# A two-helix minibinder against a PHP domain-containing protein

The target is a PHP domain-containing protein, and the site poses a mixed chemical problem. Much of its surface is greasy: Phe140, Leu141, Trp207, Leu209, Met210, Val213, Leu217 and Leu220. Around this lie positive charges, among them Arg111, Arg143 and Lys216. A binder must cover the first group and satisfy the second. The starting design, an 87-residue minibinder, lays two helices across the site, joined by a very acidic loop.

Nothing here was measured in a laboratory: the structures are modelled, and each effect is called from a structure prediction model's own confidence in the interface.

Target sequence: MTSGLVRIDLHVHTRHSHDSAAPVSSVLERCRDGGLGMVAITDHDSIRGGLEAREKGGFPVIVGEEIKSAQGDILGLFLEEEVPPNLTPLETAQRVKDQGGLVGVPHPFDRIRPTALGRNGLLEILHLVDFLEGYNAHTFLGRDNRKGLEFAALHSLPVVSCSDSHSALELGRTYTEVPESELDCSPEGVMRAIRAGTCVGRHPPPWLLMAPVYAKLRKLLG

Starting design: GRGRRRRERRIRRNIRILIILLEILFKKAKRFDKMIKKFEEDDDDDDDEEEVESIRKLNTEIVKLSALIIKILDEIEEDEREIERER

Modelled complex:
């Protein structure tokens, strides 16, 4: 472990998402065991997972939401209130900023999932975007991740690498590594840190789509 | 009690269904992994839209099957928990 560096993951789901079975306690335990120093809990259209995680304490947690806009997903971090789904990308991003939150764009060019915001949605909110996922562990097509990196470079946007985890087993594999001296649990501290950070993305393991089932089976059996 | 026997029968039924669904899930996951690896080797293929659609369709099938399996596992867990409470 390199002194002075900390690993963060700004895109994590819990059981409060319809497609994740991971209890908040299991997520937090795995974050600590996996060497993460801070996470954002960004359940689909809900901040309840993040609120539960923050209340449990013992690990730095950002309360966030993966918000389904009319054109694709937008991440809101440091939220006090949920942003309603199905608003335009501009209205969605504006409501995040109105709360003093950060706007991220997850898996922006993912062609396999129907929820990518895409080029047009990104251009609509470009002036409000704080960061872009240059790597998303659930974006299986490397070309789709590369498009995100290329877009970010063209528009001088900070990039992060995120797990988009839907099981506790996925945590700690994909993260952004940042200087500890730059990071604190605030919008400004996170942005300062990721601008000085390095994205760490690992090739998706062949079992990734089966991870929620495997995690549930392992817990039930043993 | 009487509820214990019903829960035990439901667990056995669900395990039989689970075994079948897990075999199907495993085969689909292997096929998905193979398709992804092949696609990554042909990074500049002009005909990749049709291949992407095939991958997308399989991904959807896997996600739906996984959700079903998780629901069955949840039912087994609840039935086992209720049997333990009755001891």
């Amino acid at each position: 472990m390199t002194s002075g560096l900390v690993r963060i993951d700004l895109h994590v789901h819990t059981r409060h998402s319809h497609d994740s079975a991971a209890p908040v306690s299991s997520v937090l335990e795995r974050c600590r065991d996996g060497g993460l120093g801070m996470v954002a809990i960004t359940d689909h259209d809900s901040i309840r997972g993040g609120l539960e995680a923050r209340e449990k304490g013992g690990f730095p947690v950002i309360v966030g939401e993966e918000i389904k806009s009319a054109q694709g997903d937008i991440l809101g971090l440091f939220l006090e209130e949920e942003v309603p789904p199905n608003l335009t990308p501009l209205e969605t991003a504006q409501r995040v900023k109105d709360q003093g939150g950060l706007v991220g764009v997850p898996h922006p060019f993912d062609r396999i999932r129907p929820t990518a915001l895409g080029r047009n949605g990104l251009l609509e909110i470009l002036h409000l975007v704080d960061f872009l996922e240059g790597y998303n562990a659930h974006t299986f097509l490397g070309r789709d991740n590369r498009k995100g990196l290329e877009f970010a470079a063209l528009h001088s946007l900070p990039v992060v690498s995120c797990s988009d985890s839907h099981s506790a087993l996925e945590l700690g594999r994909t993260y952004t590594e940042v200087p500890e001296s730059e990071l604190d649990c605030s919008p400004e501290g996170v942005m300062r840190a990721i601008r000085a950070g390095t994205c760490v993305g690992r090739h998706p393991p062949p079992w990734l789509l089966m991870a929620p089932v495997y995690a549930k089976l392992r817990k039930l059996l043993g | 009690g009487r509820g214990r026997r019903r829960r035990e029968r439901r667990i056995r039924r669900n395990i039989r269904i689970l075994i079948i669904l897990l075999e199907i899930l495993f085969k689909k996951a292997k096929r998905f992994d193979k398709m992804i690896k092949k696609f990554e080797e042909d990074d500049d293929d002009d005909d990749d839209e049709e291949e992407v659609e095939s991958i997308r369709k399989l991904n959807t099938e896997i996600v739906k099957l996984s959700a079903l399996i998780i629901k069955i596992l949840d039912e087994i867990e609840e039935d086992e928990r209720e049997i333990e409470r009755e001891r």

## 1. Phe26Tyr, Ile70Leu and Asp74Glu

The parent sequence is the starting design. On helix 1, binder Phe26 only grazes target Met210. On helix 2, Ile70 packs against Pro212 and Val213, and Asp74 forms a salt bridge with Lys216.

This variant is predicted to keep roughly the affinity of the parent sequence, which stays in place. Tyr26 now rests on Met210 and Leu70 also reaches Lys216, but Glu74 makes only marginal contact with that lysine. The gains may offset the lost salt bridge.

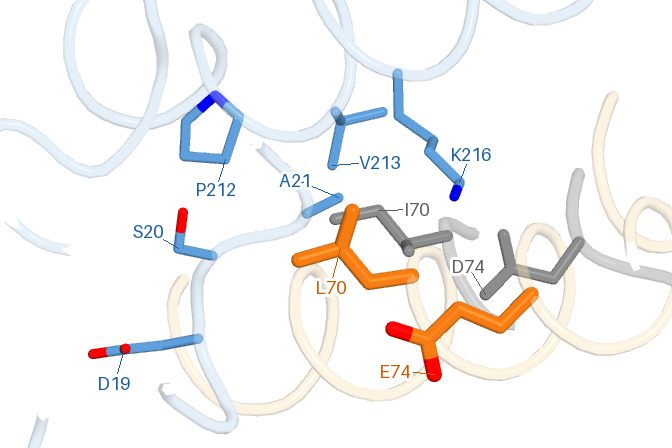
Ile70Leu and Asp74Glu, with old side chains in gray, new ones in orange, and target residues including Pro212, Val213 and Lys216 in blue. Each close-up shows one of several predicted models, with close polar atoms joined by dashes; the text follows the consensus of the predictions, so the two can differ.

## 2. Leu25Ile, Asp42Arg and Asp74Asn

Leu25, on helix 1, packs on Met210 and Val213. Asp42, at the end of that helix, hydrogen-bonds to Arg143 through its backbone, and Asp74 pairs with Lys216.

In this variant, the predicted bond with the target is about as strong as in the parent sequence, which is kept. Ile25 holds Met210 only, Arg42 has no steady contact, and Asn74 replaces the salt bridge with a hydrogen bond to Lys216. That retained polar link may soften the loss of charge.

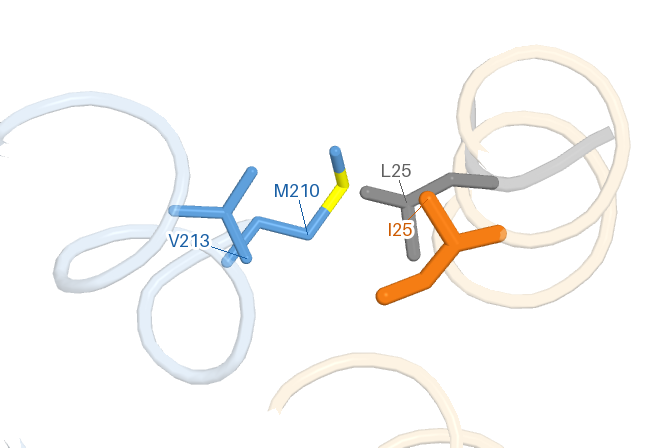
Leu25Ile beside target residues Met210 and Val213.

## 3. Arg56Glu, Leu73Met and Glu77Thr

All three swaps are on helix 2. Arg56 packs on Ile112 and its side chain hydrogen-bonds to the backbone of Arg111. Leu73 covers Lys216 and Leu217. Glu77 bridges to Lys216 and lies on Leu220.

Put simply, these swaps are predicted to make the binder stick to the target less tightly, and the parent sequence stands. Met73 adds Leu220, and binder Asp47 gains a salt bridge with Arg111. Against that, Glu56 keeps only Ile112 and Thr77 scarcely meets Leu220. The lost Arg56 hydrogen bond is a plausible contributor.

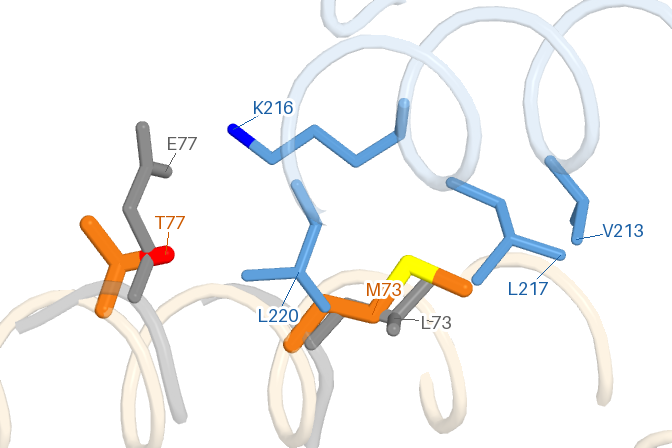
Leu73Met and Glu77Thr near target residues Val213, Lys216, Leu217 and Leu220.

## 4. Phe32Leu, Glu40Ile and Glu77Pro

Phe32, midway along helix 1, packs on Phe140 and Leu209. Glu40, near that helix's end, lies on Leu141 while its side chain hydrogen-bonds to the backbone of Gly142. Glu77 has the contacts described above.

Predicted binding by this variant trails that of the parent sequence by a wide margin, so nothing is carried forward. Leu32 and Ile40 make only fleeting contacts, and Pro77 keeps Leu220 but not Lys216. Leucine is smaller than phenylalanine and isoleucine cannot replace glutamate's hydrogen bond, so both losses may matter.

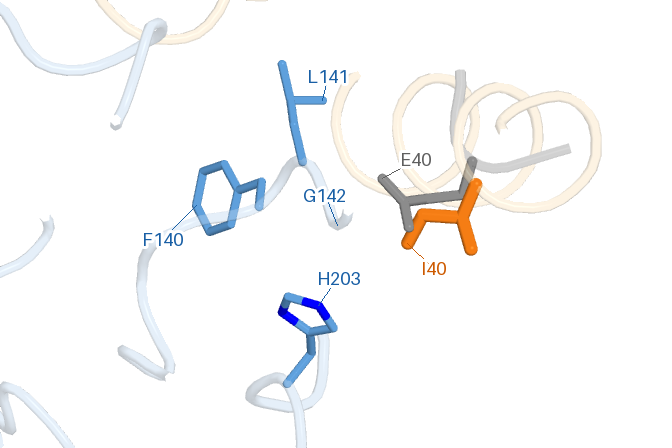
Glu40Ile near target residues Phe140, Leu141, Gly142 and His203.

## 5. Asp33Ala, Ile55Leu and Ala67Val

Asp33, on helix 1, sits against Pro206. On helix 2, Ile55 packs on Ile112, while Ala67 has no steady partner on the target.

The modelled complex suggests that these swaps, versus the parent sequence, tighten binding to the target. The variant becomes the new parent sequence. Ala33 and Leu55 keep their partners, and Val67 now packs on His18 and Asp19. The larger valine side chain may help by filling space there, though the three effects cannot be separated.

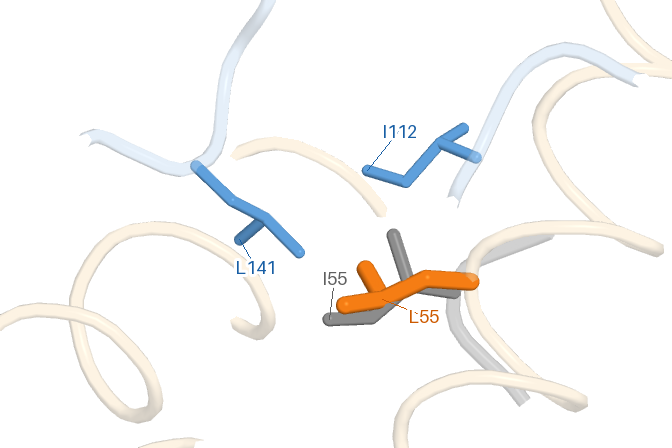
Ile55Leu beside target residues Ile112 and Leu141.

## 6. Ala33Asn, Asp45Glu and Asn59Pro

Ala33 packs on Pro206. Asp45, in the loop, comes only marginally near Arg111 and Arg143. Asn59, on helix 2, packs on Ile112.

The predicted effect on binding, judged against the parent sequence, is a reduction, and the swaps are dropped. Asn33 gains a hydrogen bond to the backbone of Pro206, Glu45 has no steady contact, and Pro59 stays on Ile112. Val67 loses His18 and Asp19. Proline tends to disrupt helices, which may be part of the cause.

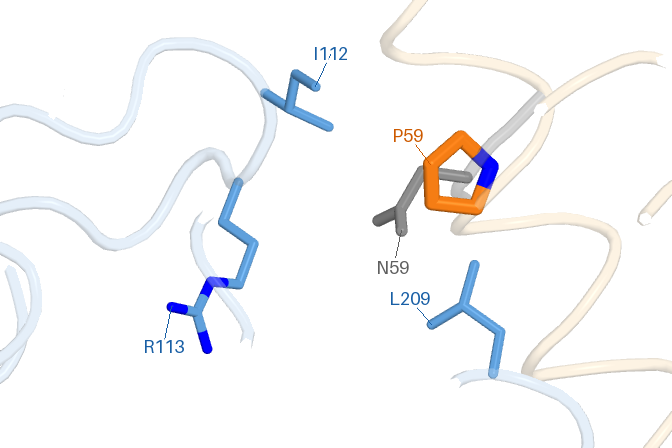
Asn59Pro near target residues Ile112, Arg113 and Leu209.

## 7. Phe26Val, Ile69Met and Glu77Ala

Phe26 again only grazes Met210. Ile69, on helix 2, packs on Val213, and Glu77 joins Lys216 and Leu220.

This variant is expected to bind about as well as the parent sequence, which remains unchanged. Val26 still grazes Met210 and Met69 still packs on Val213. Ala77 gives up the salt bridge and nearly all contact with Leu220, so that lysine contact may be helpful rather than essential.

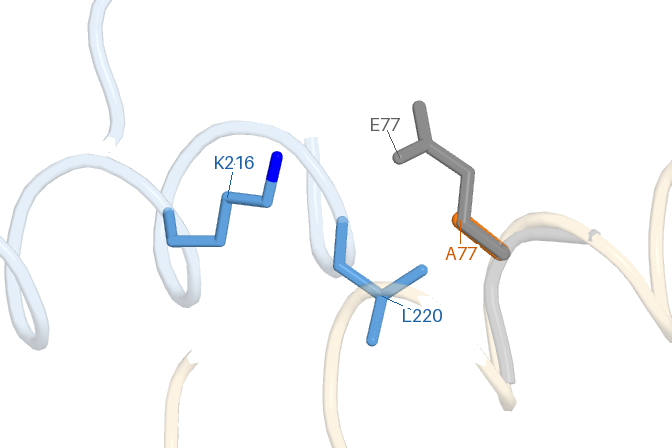
Glu77Ala near target residues Lys216 and Leu220.

## 8. Leu25Phe, Phe32Met and Asn59Ile

Leu25 packs on Met210 and Val213, Phe32 on Phe140 and Leu209, and Asn59 on Ile112.

In this variant, the predicted bond with the target is far weaker than in the parent sequence, which is retained. The model cannot place the complex reliably, so there are no new contacts to interpret, and the result cannot be assigned to any one swap.

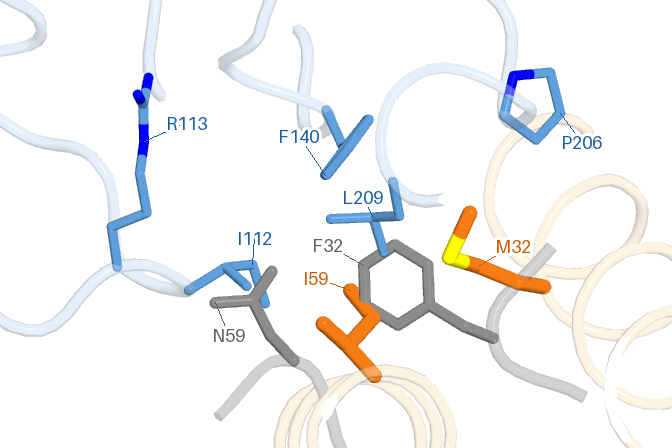
Phe32Met and Asn59Ile near target residues Ile112, Arg113, Phe140, Pro206 and Leu209.

## 9. Ala29Val, Asp47Gly and Ile70Leu

Ala29, on helix 1, packs on Met210. Asp47, in the loop, has no steady contact. Ile70 now packs on Ala21.

Put simply, these swaps are predicted to make the binder hold the target more tightly, and the variant becomes the parent sequence. Val29 touches Trp207 as well as Met210, Gly47 just brushes Arg111, and Leu70 spans Asp19, Pro212, Val213 and Lys216. Wider nonpolar coverage by Val29 and Leu70 is a likely reason, though neither is isolated.

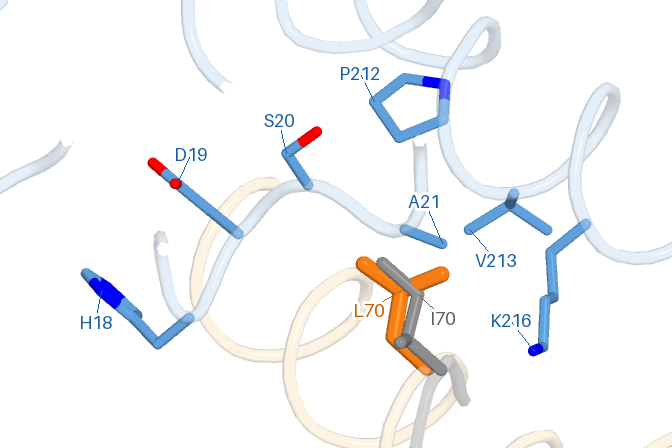
Ile70Leu among target residues including Asp19, Ala21, Pro212, Val213 and Lys216.

## 10. Leu25Gly, Phe26Leu and Phe39Arg

These swaps are all on helix 1. Leu25 packs on Met210 and Val213, Phe26 on Trp207, and Phe39 on Leu141.

Predicted binding by this variant trails that of the parent sequence, which is kept. Gly25 and Leu26 have no steady contacts, and Val29 loses Trp207 and Met210. Arg39 stays on Leu141 but places its positive charge near that of Arg111. Lost nonpolar contact probably contributes.

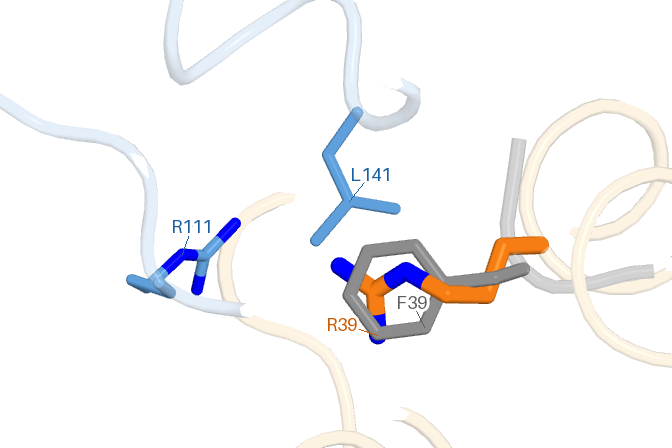
Phe39Arg near target residues Arg111 and Leu141.

## 11. Val29Ile, Ile62Leu and Leu70Asn

Val29 packs on Trp207 and Met210. On helix 2, Ile62 packs on Leu209, and Leu70 covers Asp19, Pro212, Val213 and Lys216.

The modelled complex suggests that these swaps loosen binding relative to the parent sequence, so they are set aside. Ile29 and Leu62 keep their partners, but Asn70 retains only Val213 and Lys216. Polar asparagine is probably a poorer match for this largely nonpolar patch.

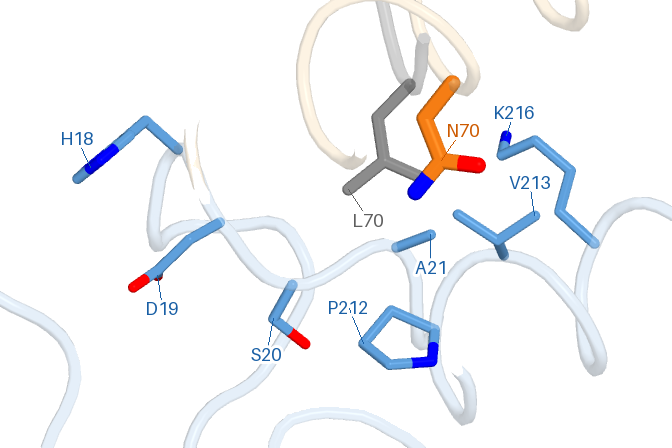
Leu70Asn among target residues including Asp19, Pro212, Val213 and Lys216.

## 12. Leu25Trp, Ile36Val and Arg56Leu

Leu25 packs on Met210 and Val213. Ile36, on helix 1, packs on Phe140 and Pro206. Arg56 packs on Ile112 and hydrogen-bonds to the backbone of Arg111.

The predicted effect on binding, against the parent sequence, is a large reduction, and the parent sequence stays. Trp25 gains Trp207 but loses Val213, Val36 loses Pro206, and Leu56 keeps only Ile112. Val29 also loses Trp207 and Met210, perhaps because the bulky Trp25 crowds it.

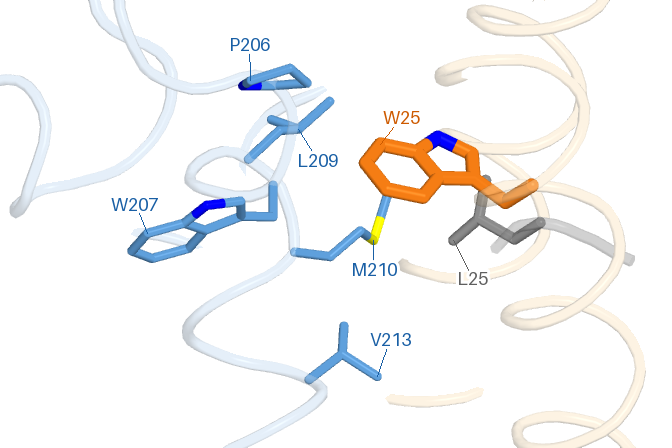
Leu25Trp near target residues Pro206, Trp207, Leu209, Met210 and Val213.

## 13. Phe32Tyr, Leu55Trp and Leu73Phe

Phe32 packs on Ile112, Phe140, Pro206 and Leu209. Leu55 packs on Ile112, and Leu73 on Lys216, Leu217 and Leu220.

This variant is predicted to lose much of its affinity for the target, and the parent sequence is unchanged. Tyr32 keeps only Leu209. Trp55 adds Phe140 and Leu141, and Phe73 holds its partners, but Glu40 loses Leu141 and Gly142. The added aromatic bulk may disturb the fit.

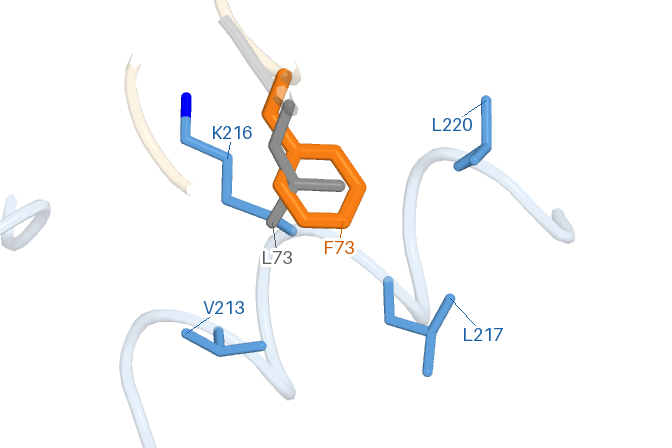
Leu73Phe near target residues Val213, Lys216, Leu217 and Leu220.

## 14. Leu22Ile, Ile36Val and Asp46Thr

Leu22, on helix 1, packs on Leu217, and Ile36 on Phe140 and Pro206. Asp46, in the loop, hydrogen-bonds to Arg111 through its backbone.

In this variant, the predicted bond with the target is about as strong as in the parent sequence, which is kept. Ile22 holds Leu217, Val36 keeps only Pro206, and Thr46 merely skims Arg111 and Arg143. The first two swaps preserve nonpolar character, which may explain the tolerance.

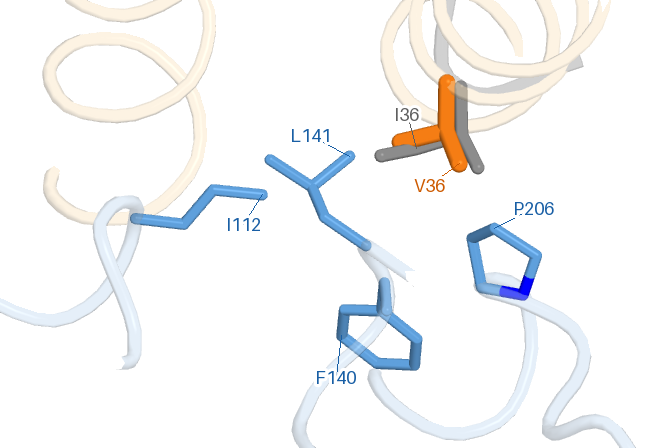
Ile36Val near target residues Ile112, Phe140, Leu141 and Pro206.

## 15. Asp46Gln, Asn59Met and Leu70Asp

Asp46 makes its backbone hydrogen bond to Arg111, Asn59 packs on Ile112, and Leu70 covers Asp19, Pro212, Val213 and Lys216.

Predicted binding by this variant falls far short of the parent sequence, which is retained. Gln46 has no steady contact, while Met59 adds Arg113. Asp70 forms a salt bridge with Lys216 but gives up its other partners, and Val67 loses His18 and Asp19. One salt bridge probably does not repay that lost nonpolar contact.

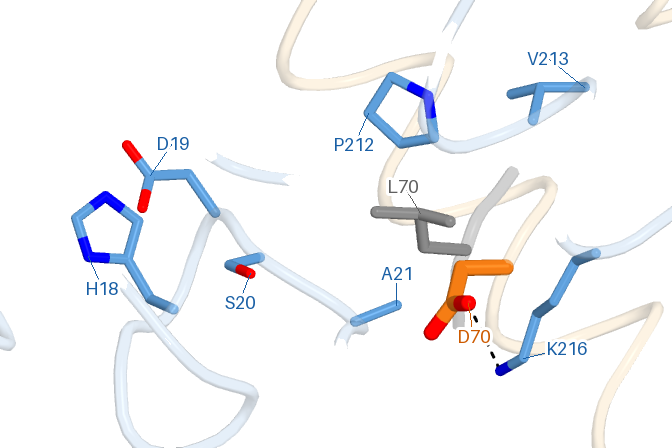
Leu70Asp among target residues including His18, Asp19, Pro212, Val213 and Lys216.

## The resulting design

The best design is the variant from section 9. It carries Ala29Val, Asp33Ala, Asp47Gly, Ile55Leu, Ala67Val and Ile70Leu, and its predicted gain over the starting design is large.

Final design: GRGRRRRERRIRRNIRILIILLEILFKKVKRFAKMIKKFEEDDDDDGDEEEVESLRKLNTEIVKLSVLILKILDEIEEDEREIERER

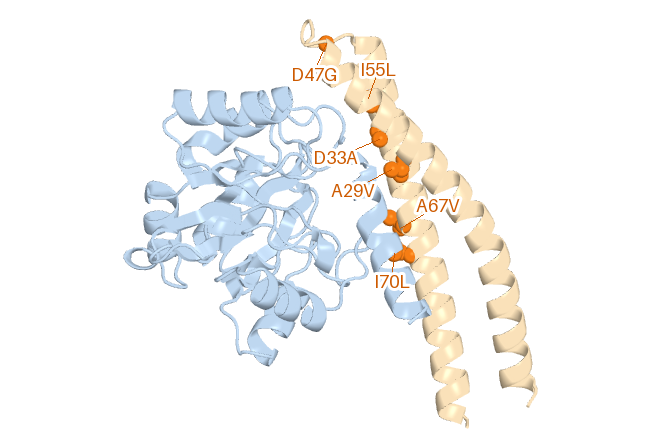
The whole final complex, with the target in pale blue, the binder in pale orange, and side chains that differ from the start as orange spheres.

## What this target wants from a binder

The predictions favor a continuous nonpolar face. On helix 1, Leu25, Val29, Phe32 and Ile36 cover the stretch from Val213 and Met210 to Phe140. Position 32 appears to want phenylalanine: leucine, methionine and tyrosine all came with large predicted losses, though always beside other swaps. Position 25 tolerates isoleucine, while glycine, phenylalanine and tryptophan appeared only in weaker variants. Position 36 is less clear, since valine appeared in both a neutral variant and a much weaker one.

On helix 2, leucine suits positions 55, 70 and 73. At 70, asparagine and aspartate both accompanied losses, so a polar side chain there looks unwise. Valine at 67 adds contact with His18 and Asp19. Asn59 is best left alone, as proline, isoleucine and methionine all came with losses.

Polar contacts work best at the edges. Arg56 and Glu40 are worth keeping for their hydrogen bonds to the target's backbone, although their replacements were never tested alone. Acids at 74 and 77 suit Lys216, yet some substitutions there were neutral, so they look supportive rather than decisive. The patterns to avoid are polar groups in the greasy center, oversized aromatics at 25 or 55, and proline within the helices.